# Reading a minibinder interface with ribosomal protein uS15

A phenylalanine, set between a valine and a leucine in an otherwise lysine-rich loop, was the most distinctive residue of this binding site. The helices around it mixed nonpolar patches with many charged side chains. The target was the bacterial small ribosomal subunit protein uS15, and the binder was a helical minibinder of 90 residues.

Target sequence: MLSKTKKKNLINKFQTHEGDTGSSEVQIALLSAEIDELVSHLKAHHKDHSSRRGLLRKVGQRHRLLRFLKKEDAKSYEKLVVALKLKQAKVFLKKKEVKEVAVEIE

Starting binder sequence: SKKEFLIEIVEIIIQILAKYIDSSKAELISIARMFLEATDPRKASKEEIPEIQRSAFRQILEEMLGDDPEEIEEQMKEFDERLEKLKASQ

Predicted structure:
Amino acid sequence: MLSKTKKKNLINKFQTHEGDTGSSEVQIALLSAEIDELVSHLKAHHKDHSSRRGLLRKVGQRHRLLRFLKKEDAKSYEKLVVALKLKQAKVFLKKKEVKEVAVEIE
Amino acid sequence: SKKEFLIEIVEIIIQILAKYIDSSKAELISIARMFLEATDPRKASKEEIPEIQRSAFRQILEEMLGDDPEEIEEQMKEFDERLEKLKASQ
Repeated sequence: MLSKTKKKNLINKFQTHEGDTGSSEVQIALLSAEIDELVSHLKAHHKDHSSRRGLLRKVGQRHRLLRFLKKEDAKSYEKLVVALKLKQAKVFLKKKEVKEVAVEIE
Repeated sequence: SKKEFLIEIVEIIIQILAKYIDSSKAELISIARMFLEATDPRKASKEEIPEIQRSAFRQILEEMLGDDPEEIEEQMKEFDERLEKLKASQ
């Protein structure tokens, strides 16, 4: 969970106008920070399935907002992706990497 | 082997879900772990493994894409087609 200070700082950094707490840009920034925290948490707590489902929900929400923002304001989208380091490279797992995870679970 | 069969099914799932991942491989690794943990290949039959994985995949699509049922069914169709090809190659 984001601290009140970190949340306020992200809102201030990514707001599109004064008082903006709900624009796509702000929501995506908050989701990205929350996703990063959940990823870090789950590295230490593999079996926290509630948090894992929360991660998946937030990833889906961020993707939908990014898709929407790209259609509505491509310039804002491009600035945001760069600022948040999103879409920098194609993300995938090789079969070897899936096998490595399977070995860890045993 | 059943373990290799499970890994290949999870690879299909990850290849489909990768389109929804916007930032890092770590997100995909967390997802892969979830699907690998959903089925113990030592306890499930070779018939049960794809059924358990299909059910888990639908649940995750619903969680991620909840307000777009047409896209969910499109991805389920892709999974089913790729799963059928995998079964045919066994």

Every structure here, and every gain, loss or tie in binding, was computed rather than measured. Each candidate carried one or two replacements in the binder and was compared with the working design, the best sequence up to that point.

## 1. Glu11Ala and Ser24Glu

Together, Glu11Ala and Ser24Glu made predicted binding weaker. In helix 1, Ala11 still touched target Lys95 but no longer complemented its charge. In the following loop, Ser24 had grazed target Val91, whereas Glu24 sat near target Asp36. Either the missing attraction or the new repulsion could have been responsible, and the starting sequence remained the working design.

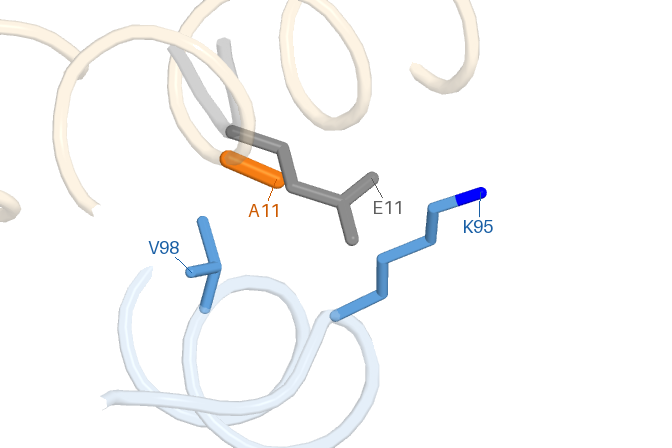
Binder Glu11Ala, with the old side chain in gray, the new one in orange, and target Lys95 and Val98 in blue. In every panel, a dashed line is a polar contact in that particular model; only those that persist from model to model count as bonds in the text.

## 2. Ala18Met

The Ala18Met candidate was classified as affinity-reducing in the prediction. Ala18, in helix 1, had only brushed target Val91. The longer methionine reached target Phe92, but binder Asp22 lost its salt bridge to target Arg62. Fitting the extra bulk may have disturbed the neighboring loop, and alanine stayed.

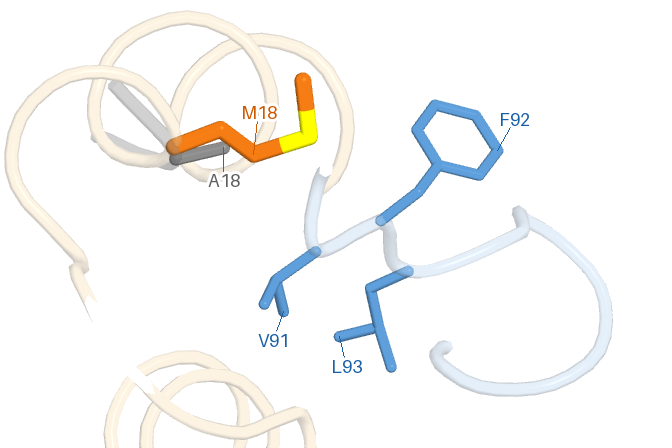
Binder Ala18Met beside target Val91, Phe92 and Leu93.

## 3. Ala32Asp

The Ala32Asp candidate's predicted affinity decreased. Ala32, in helix 2, had lain at the edge of target Leu93, and aspartate found no lasting partner. The binder shifted, gaining backbone hydrogen bonds to target Lys87 while helix 1 lost contacts with target Lys95, Val98 and Lys99. A charge was probably unwelcome in this nonpolar spot, and it was discarded.

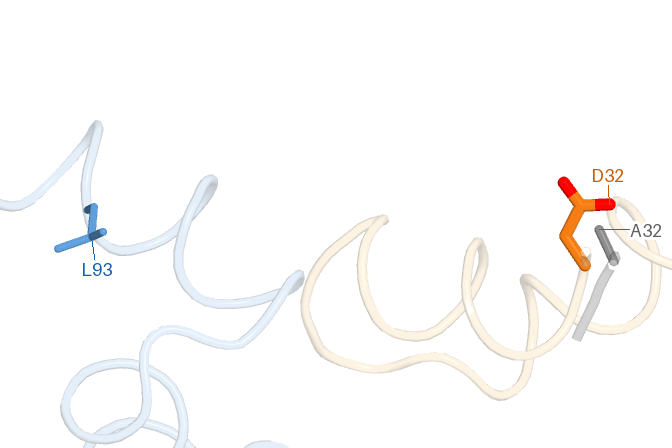
Binder Ala32Asp next to target Leu93.

## 4. Glu11Asp

Built from the working design, the Glu11Asp candidate was predicted to bind neither more strongly nor more weakly. The shorter acid still rested against target Lys95. Some contacts elsewhere disappeared, including the bridge from binder Asp22 to target Arg62, so losing that bridge was unlikely to be the whole explanation for candidate 2. Glu11 was retained.

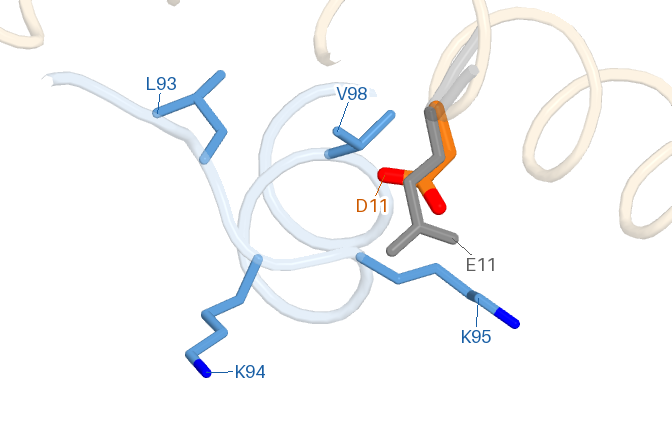
Binder Glu11Asp with target Leu93, Lys94, Lys95 and Val98.

## 5. Leu17Ile and Lys25Asn

Leu17Ile with Lys25Asn was a predicted gain for binding. Position 17, in helix 1, had no persistent target contact before or after. In helix 2, Lys25 had lain against target Leu93 and formed a salt bridge with target Glu97. Asn25 gave up the bridge, kept the leucine contact and hydrogen-bonded to the backbone of target Phe92.

A short amide may have held the target loop more precisely than a flexible lysine, although Ile17 could have helped within the binder. Neither was tested alone, and both entered the working design.

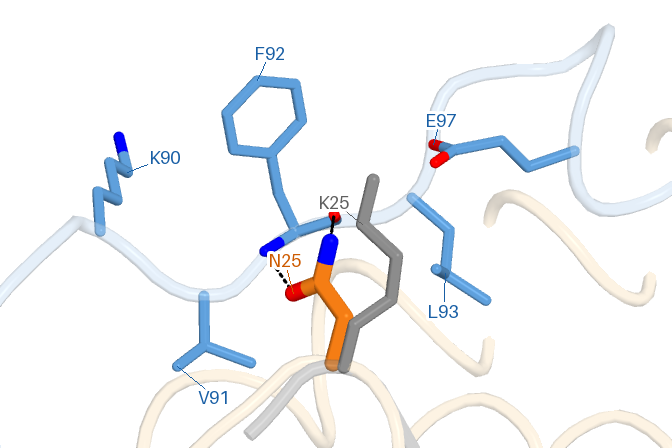
Binder Lys25Asn near target Val91, Phe92, Leu93 and Glu97.

## 6. Glu37Asn

In the modelled complex, Glu37Asn was an affinity-enhancing change. In the working design, this helix 2 glutamate had touched target Ile105 and paired with target Arg52. Asparagine kept only the isoleucine contact, while binder Ser30 settled against target Val39. Charged groups are costly to strip of water, so a neutral amide may have suited this spot better even without a salt bridge. Asn37 was carried forward.

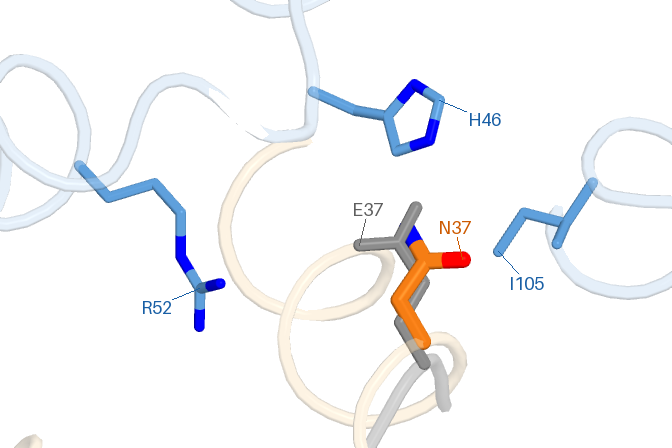
Binder Glu37Asn among target His46, Arg52 and Ile105.

## 7. Ser23Leu and Asn37Glu

Ser23Leu and Asn37Glu made computed binding much weaker. Leu23, like the loop serine before it, only skimmed the target, and Glu37 touched target Ile105 without recovering its salt bridge. Binder Asp22 lost its bridge to target Arg62 and its hydrogen bond to target His63. Undoing the previous gain plausibly contributed, but this pair alone could not apportion the damage. Neither replacement was kept.

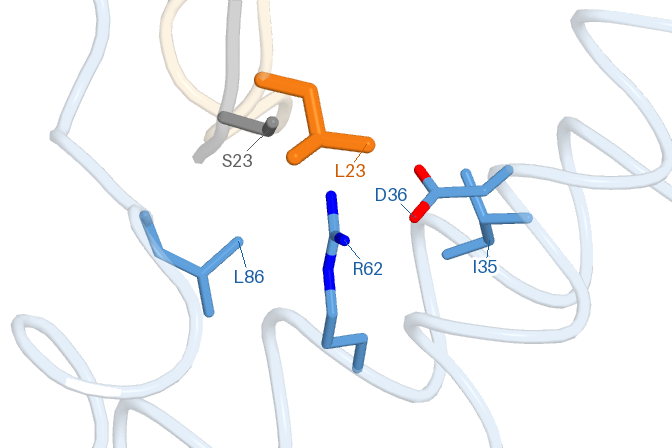
Binder Ser23Leu with target Ile35, Asp36, Arg62 and Leu86.

## 8. Ser23Leu and Ser30Ala

The prediction classed Ser23Leu with Ser30Ala as affinity-neutral. Leu23 now reached target Val59, and Ala30, in helix 2, preserved the contact with target Val39. The binder loop exchanged partners: Ile21 moved from target Val91 to His63, and Asp22 traded its salt bridge with target Arg62 for hydrogen bonds to that residue and target Tyr77. These exchanges apparently balanced, and the working design stood.

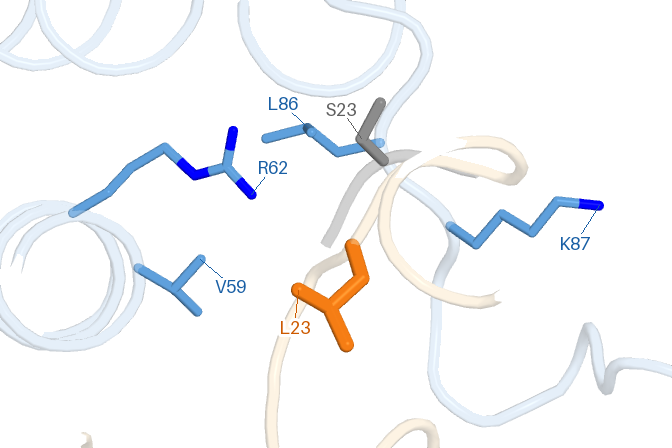
Binder Ser23Leu beside target Val59, Arg62, Leu86 and Lys87.

## 9. Asp22Asn and Glu63Asp

With Asp22Asn and Glu63Asp, expected affinity decreased. The loop aspartate had formed salt bridges with target Arg62 and Lys87 and a hydrogen bond with target His63, whereas neutral Asn22 retained only a contact with target Leu66. In helix 3, the shorter Asp63 still touched target Leu56 but no longer met target Arg53 or Arg57. Both replacements withdrew an acid from basic partners, so either could have mattered, and both were dropped.

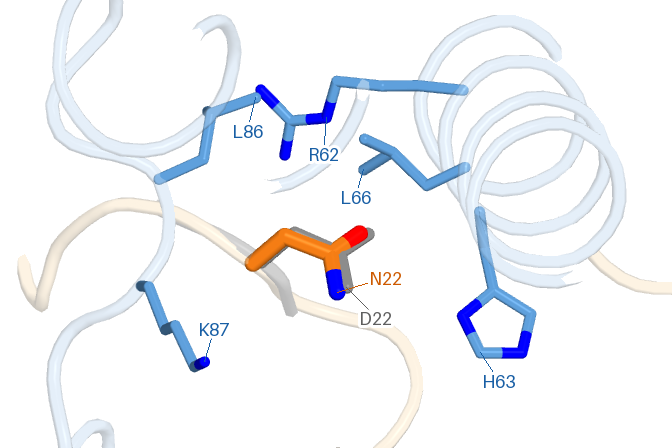
Binder Asp22Asn among target Arg62, His63, Leu66, Leu86 and Lys87.

## 10. Ser23Leu

Made alone in the working design, Ser23Leu gave a binder predicted to be neither stronger nor weaker. Leucine again turned glancing contacts into packing against target Val59, but binder Tyr20 and Ile21 left their former partners. Serine stayed. This result pointed to Asn37Glu, alone or in combination with the leucine, as the source of the large loss in candidate 7.

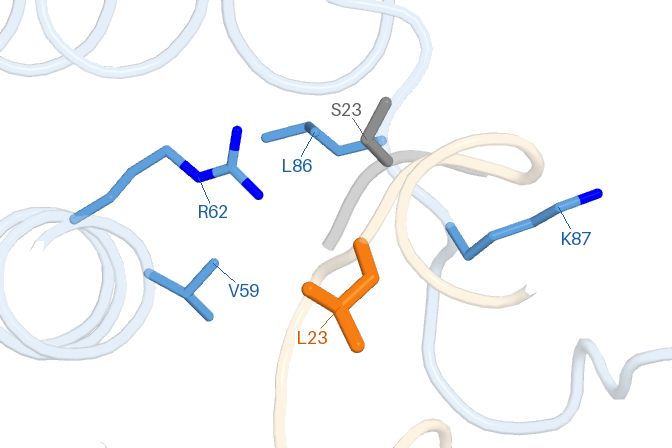
Binder Ser23Leu near target Val59, Arg62, Leu86 and Lys87.

## 11. Gln75Leu

Gln75Leu was computed to be binding-neutral and was not adopted. Neither side chain at this helix 4 position engaged the target. Even so, the loop around binder Ile21 and Asp22 rearranged much as in candidates 8 and 10. That loop probably had alternative arrangements of similar merit, a reason for caution in attributing distant contact changes to a replacement.

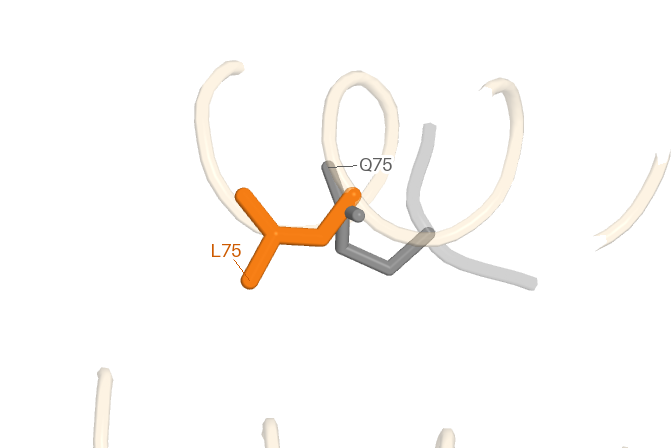
Binder Gln75Leu, with no target residue close enough to be drawn.

## 12. Asp22Glu and Ser23Leu

For the modelled complex, Asp22Glu with Ser23Leu was an affinity-neutral change. Glu22 lacked the aspartate's salt bridges but hydrogen-bonded to target Arg62, His63 and Tyr77. Leu23 met target Val59 and made a main-chain hydrogen bond with target Leu86. A longer acid thus seemed acceptable, at least beside leucine, perhaps because new hydrogen bonds offset what was lost. The working design was unchanged.

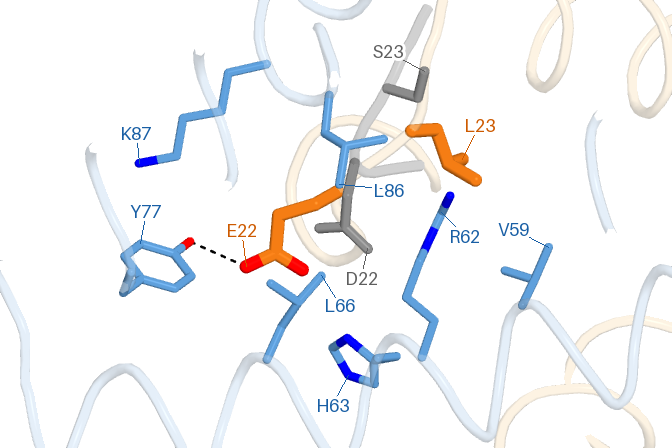
Binder Asp22Glu and Ser23Leu with target Val59, Arg62, His63, Tyr77 and Leu86.

## 13. Pro50Ala

Pro50Ala made predicted binding weaker. Neither residue at this helix 3 position had a stable contact with the target, so the contacts did not explain the result. Proline restricts the backbone and may have helped to shape the binder. It was retained.

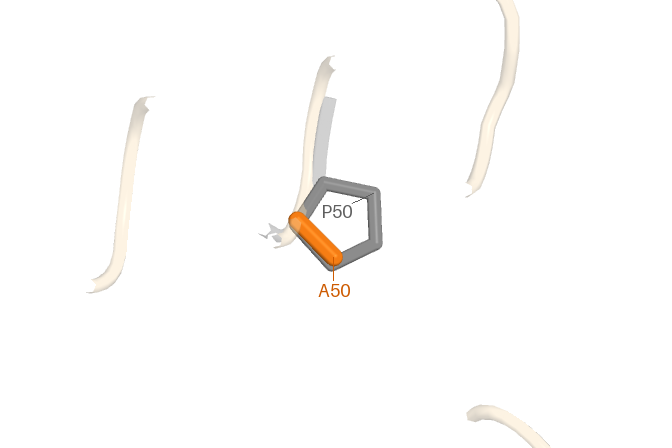
Binder Pro50Ala, with no target residue near enough to appear.

## 14. Asp22Tyr

Asp22Tyr was classified by prediction as strongly affinity-reducing. The ring lay against target His63, Leu66 and Leu86, and the main-chain bond to target Lys87 survived. However, the salt bridges and the hydrogen bond to target His63 vanished, and binder Asn25 released the backbone of target Phe92. Aromatic bulk seemed a poor substitute for an acid among these basic residues, and Asp22 stayed.

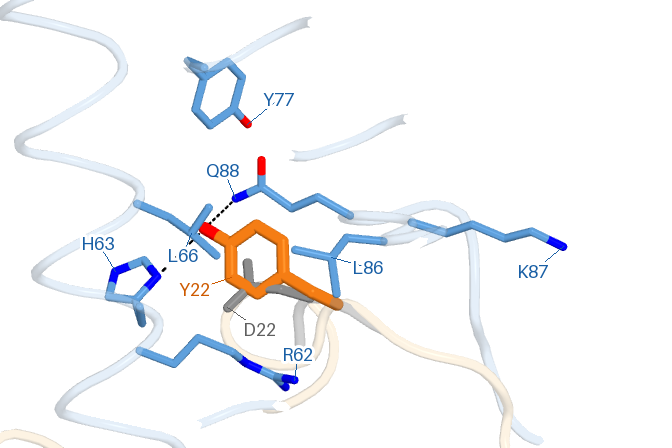
Binder Asp22Tyr among target Arg62, His63, Leu66, Leu86 and Lys87.

## 15. Lys3Glu

The Lys3Glu candidate's computed affinity decreased. Lys3, early in helix 1, had paired with Glu106 at the target's C-terminus. Reversing the charge exchanged that salt bridge for a contact with target Val103, and binder Ile21 and Asp22 also lost contacts. The acidic end of the target probably preferred a positive partner, and lysine was kept.

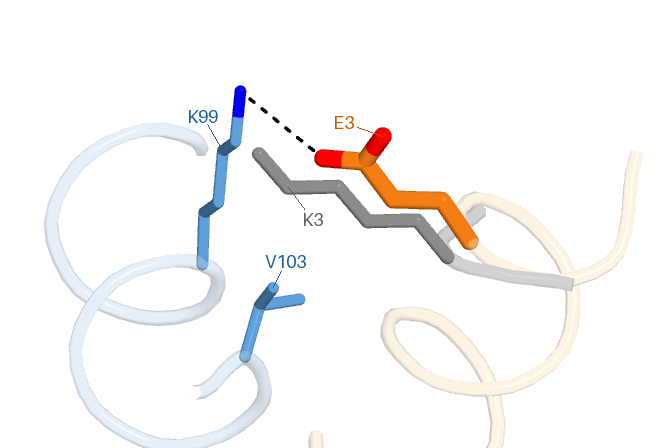
Binder Lys3Glu near target Lys99 and Val103, with the old binder laid onto the new pose.

## 16. Ile29Val and Leu36Ile

Derived from the working design, the candidate with Ile29Val and Leu36Ile was the weaker predicted binder. Both positions lay in helix 2. Val29 still touched target Leu93, while Ile36 kept target Val101, Ala102 and Ile105 but lost Val98. Binder Asp22 also parted from target Lys87. Looser nonpolar packing was a reasonable explanation, though the two effects could not be separated. Both replacements were set aside.

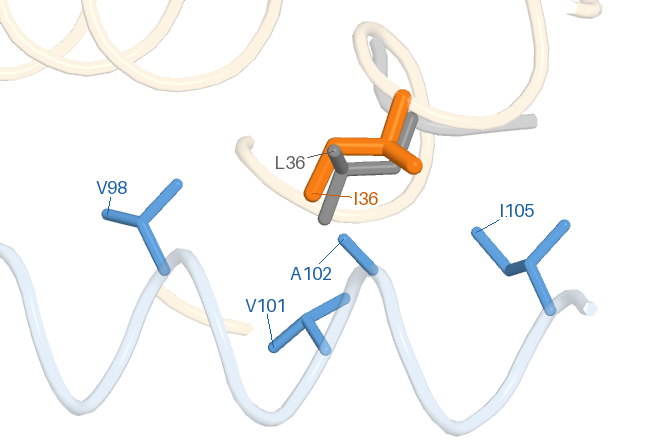
Binder Leu36Ile facing target Val98, Val101, Ala102 and Ile105.

## 17. Ser30Ala

Ser30Ala was binding-neutral in the prediction. Alanine sat against target Val39 just as serine had, and the binder loop showed its familiar exchange of partners. In agreement with candidate 8, the hydroxyl appeared dispensable. With nothing gained, Ser30 remained.

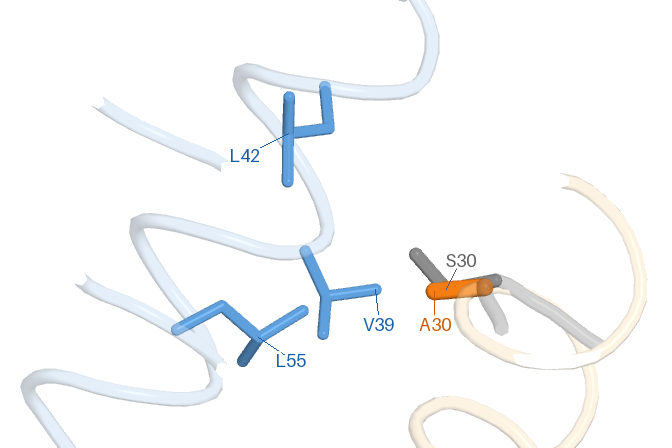
Binder Ser30Ala beside target Val39, Leu42 and Leu55.

## 18. Ile7Trp and Tyr20His

In the computed complex, Ile7Trp with Tyr20His was an affinity-neutral change to helix 1. Tryptophan preserved the contacts with target Val98 and Lys99 but not Ala102. His20 only grazed target His63, against which the tyrosine had rested. Both positions seemed to allow some variation, although opposing effects might have cancelled. Neither replacement was carried forward.

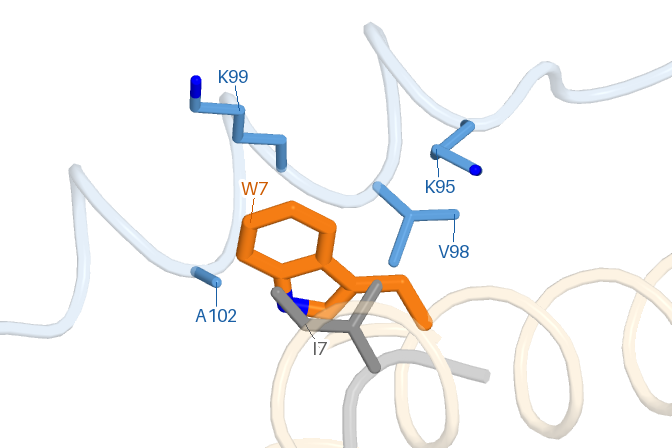
Binder Ile7Trp with target Lys95, Val98, Lys99 and Ala102.

## 19. Leu36Val

Leu36Val made predicted binding much weaker. Like isoleucine before it, valine touched target Val101, Ala102 and Ile105 but missed Val98. Binder Asp22 again lost its bridge to target Lys87, and binder Ser30 left target Val39. Valine and isoleucine both branch close to the backbone and favor helices less than leucine does, so leucine's shape probably fitted this patch best. Leu36 was retained.

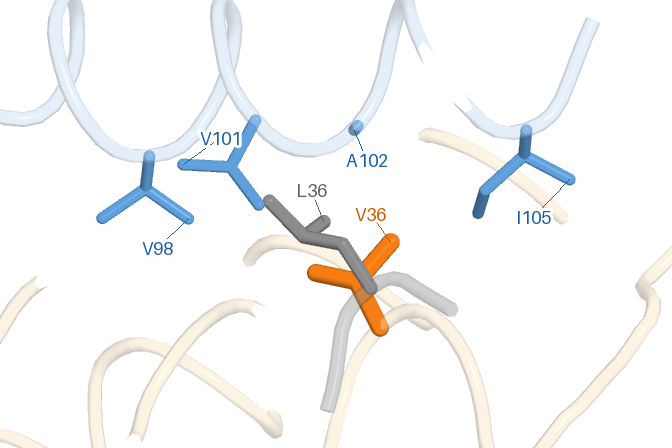
Binder Leu36Val facing target Val98, Val101, Ala102 and Ile105.

## The resulting design and the target's preferences

The best design was candidate 6, which carried Leu17Ile, Lys25Asn and Glu37Asn. It was predicted to bind far better than the starting sequence, and its interface was modelled with confidence.

Final binder sequence: SKKEFLIEIVEIIIQIIAKYIDSSNAELISIARMFLNATDPRKASKEEIPEIQRSAFRQILEEMLGDDPEEIEEQMKEFDERLEKLKASQ

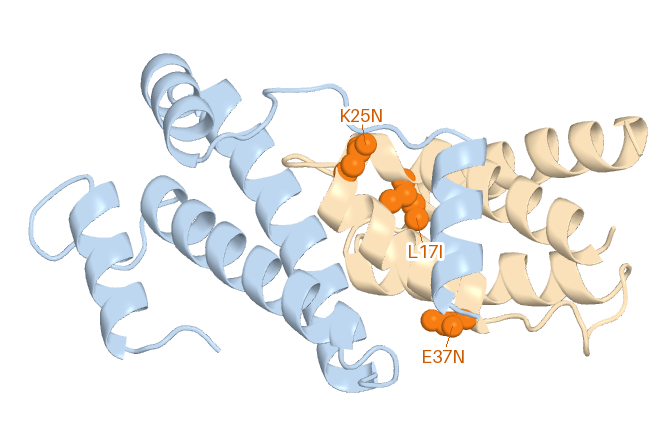
The whole final complex, with the target in pale blue, the binder in pale orange and the side chains that differ from the start as orange spheres.

The predictions favored a binder that covered the target's nonpolar patches. Binder Leu36, with Ile7 and Val10, lined the target helix running through Val98 to Ile105, and leucine was preferred at position 36 over both alternatives tried. Binder Ile14, Ile21, Leu28 and Ile29 gathered around the target loop containing Phe92. Binder Ile31, Met34, Ile60 and Met64 surrounded target Leu56, although these were never varied.

Around that packing, the predictions favored complementary charges: an acid at binder position 22 for target Arg62, His63 and Lys87, lysine at position 3 for target Glu106, and, less certainly, glutamate at position 63 for target Arg57. Not every salt bridge was worth keeping, however. Neutral asparagine was preferred at binder position 37 and, in company with Ile17, at position 25.

The binder changes to avoid, by these predictions, were valine at position 36, tyrosine at 22, an acid at 3, 32 or 37, methionine at 18 and alanine in place of Pro50. The alternatives tried singly at positions 11, 23, 30 and 75 were tolerated but offered no expected gain.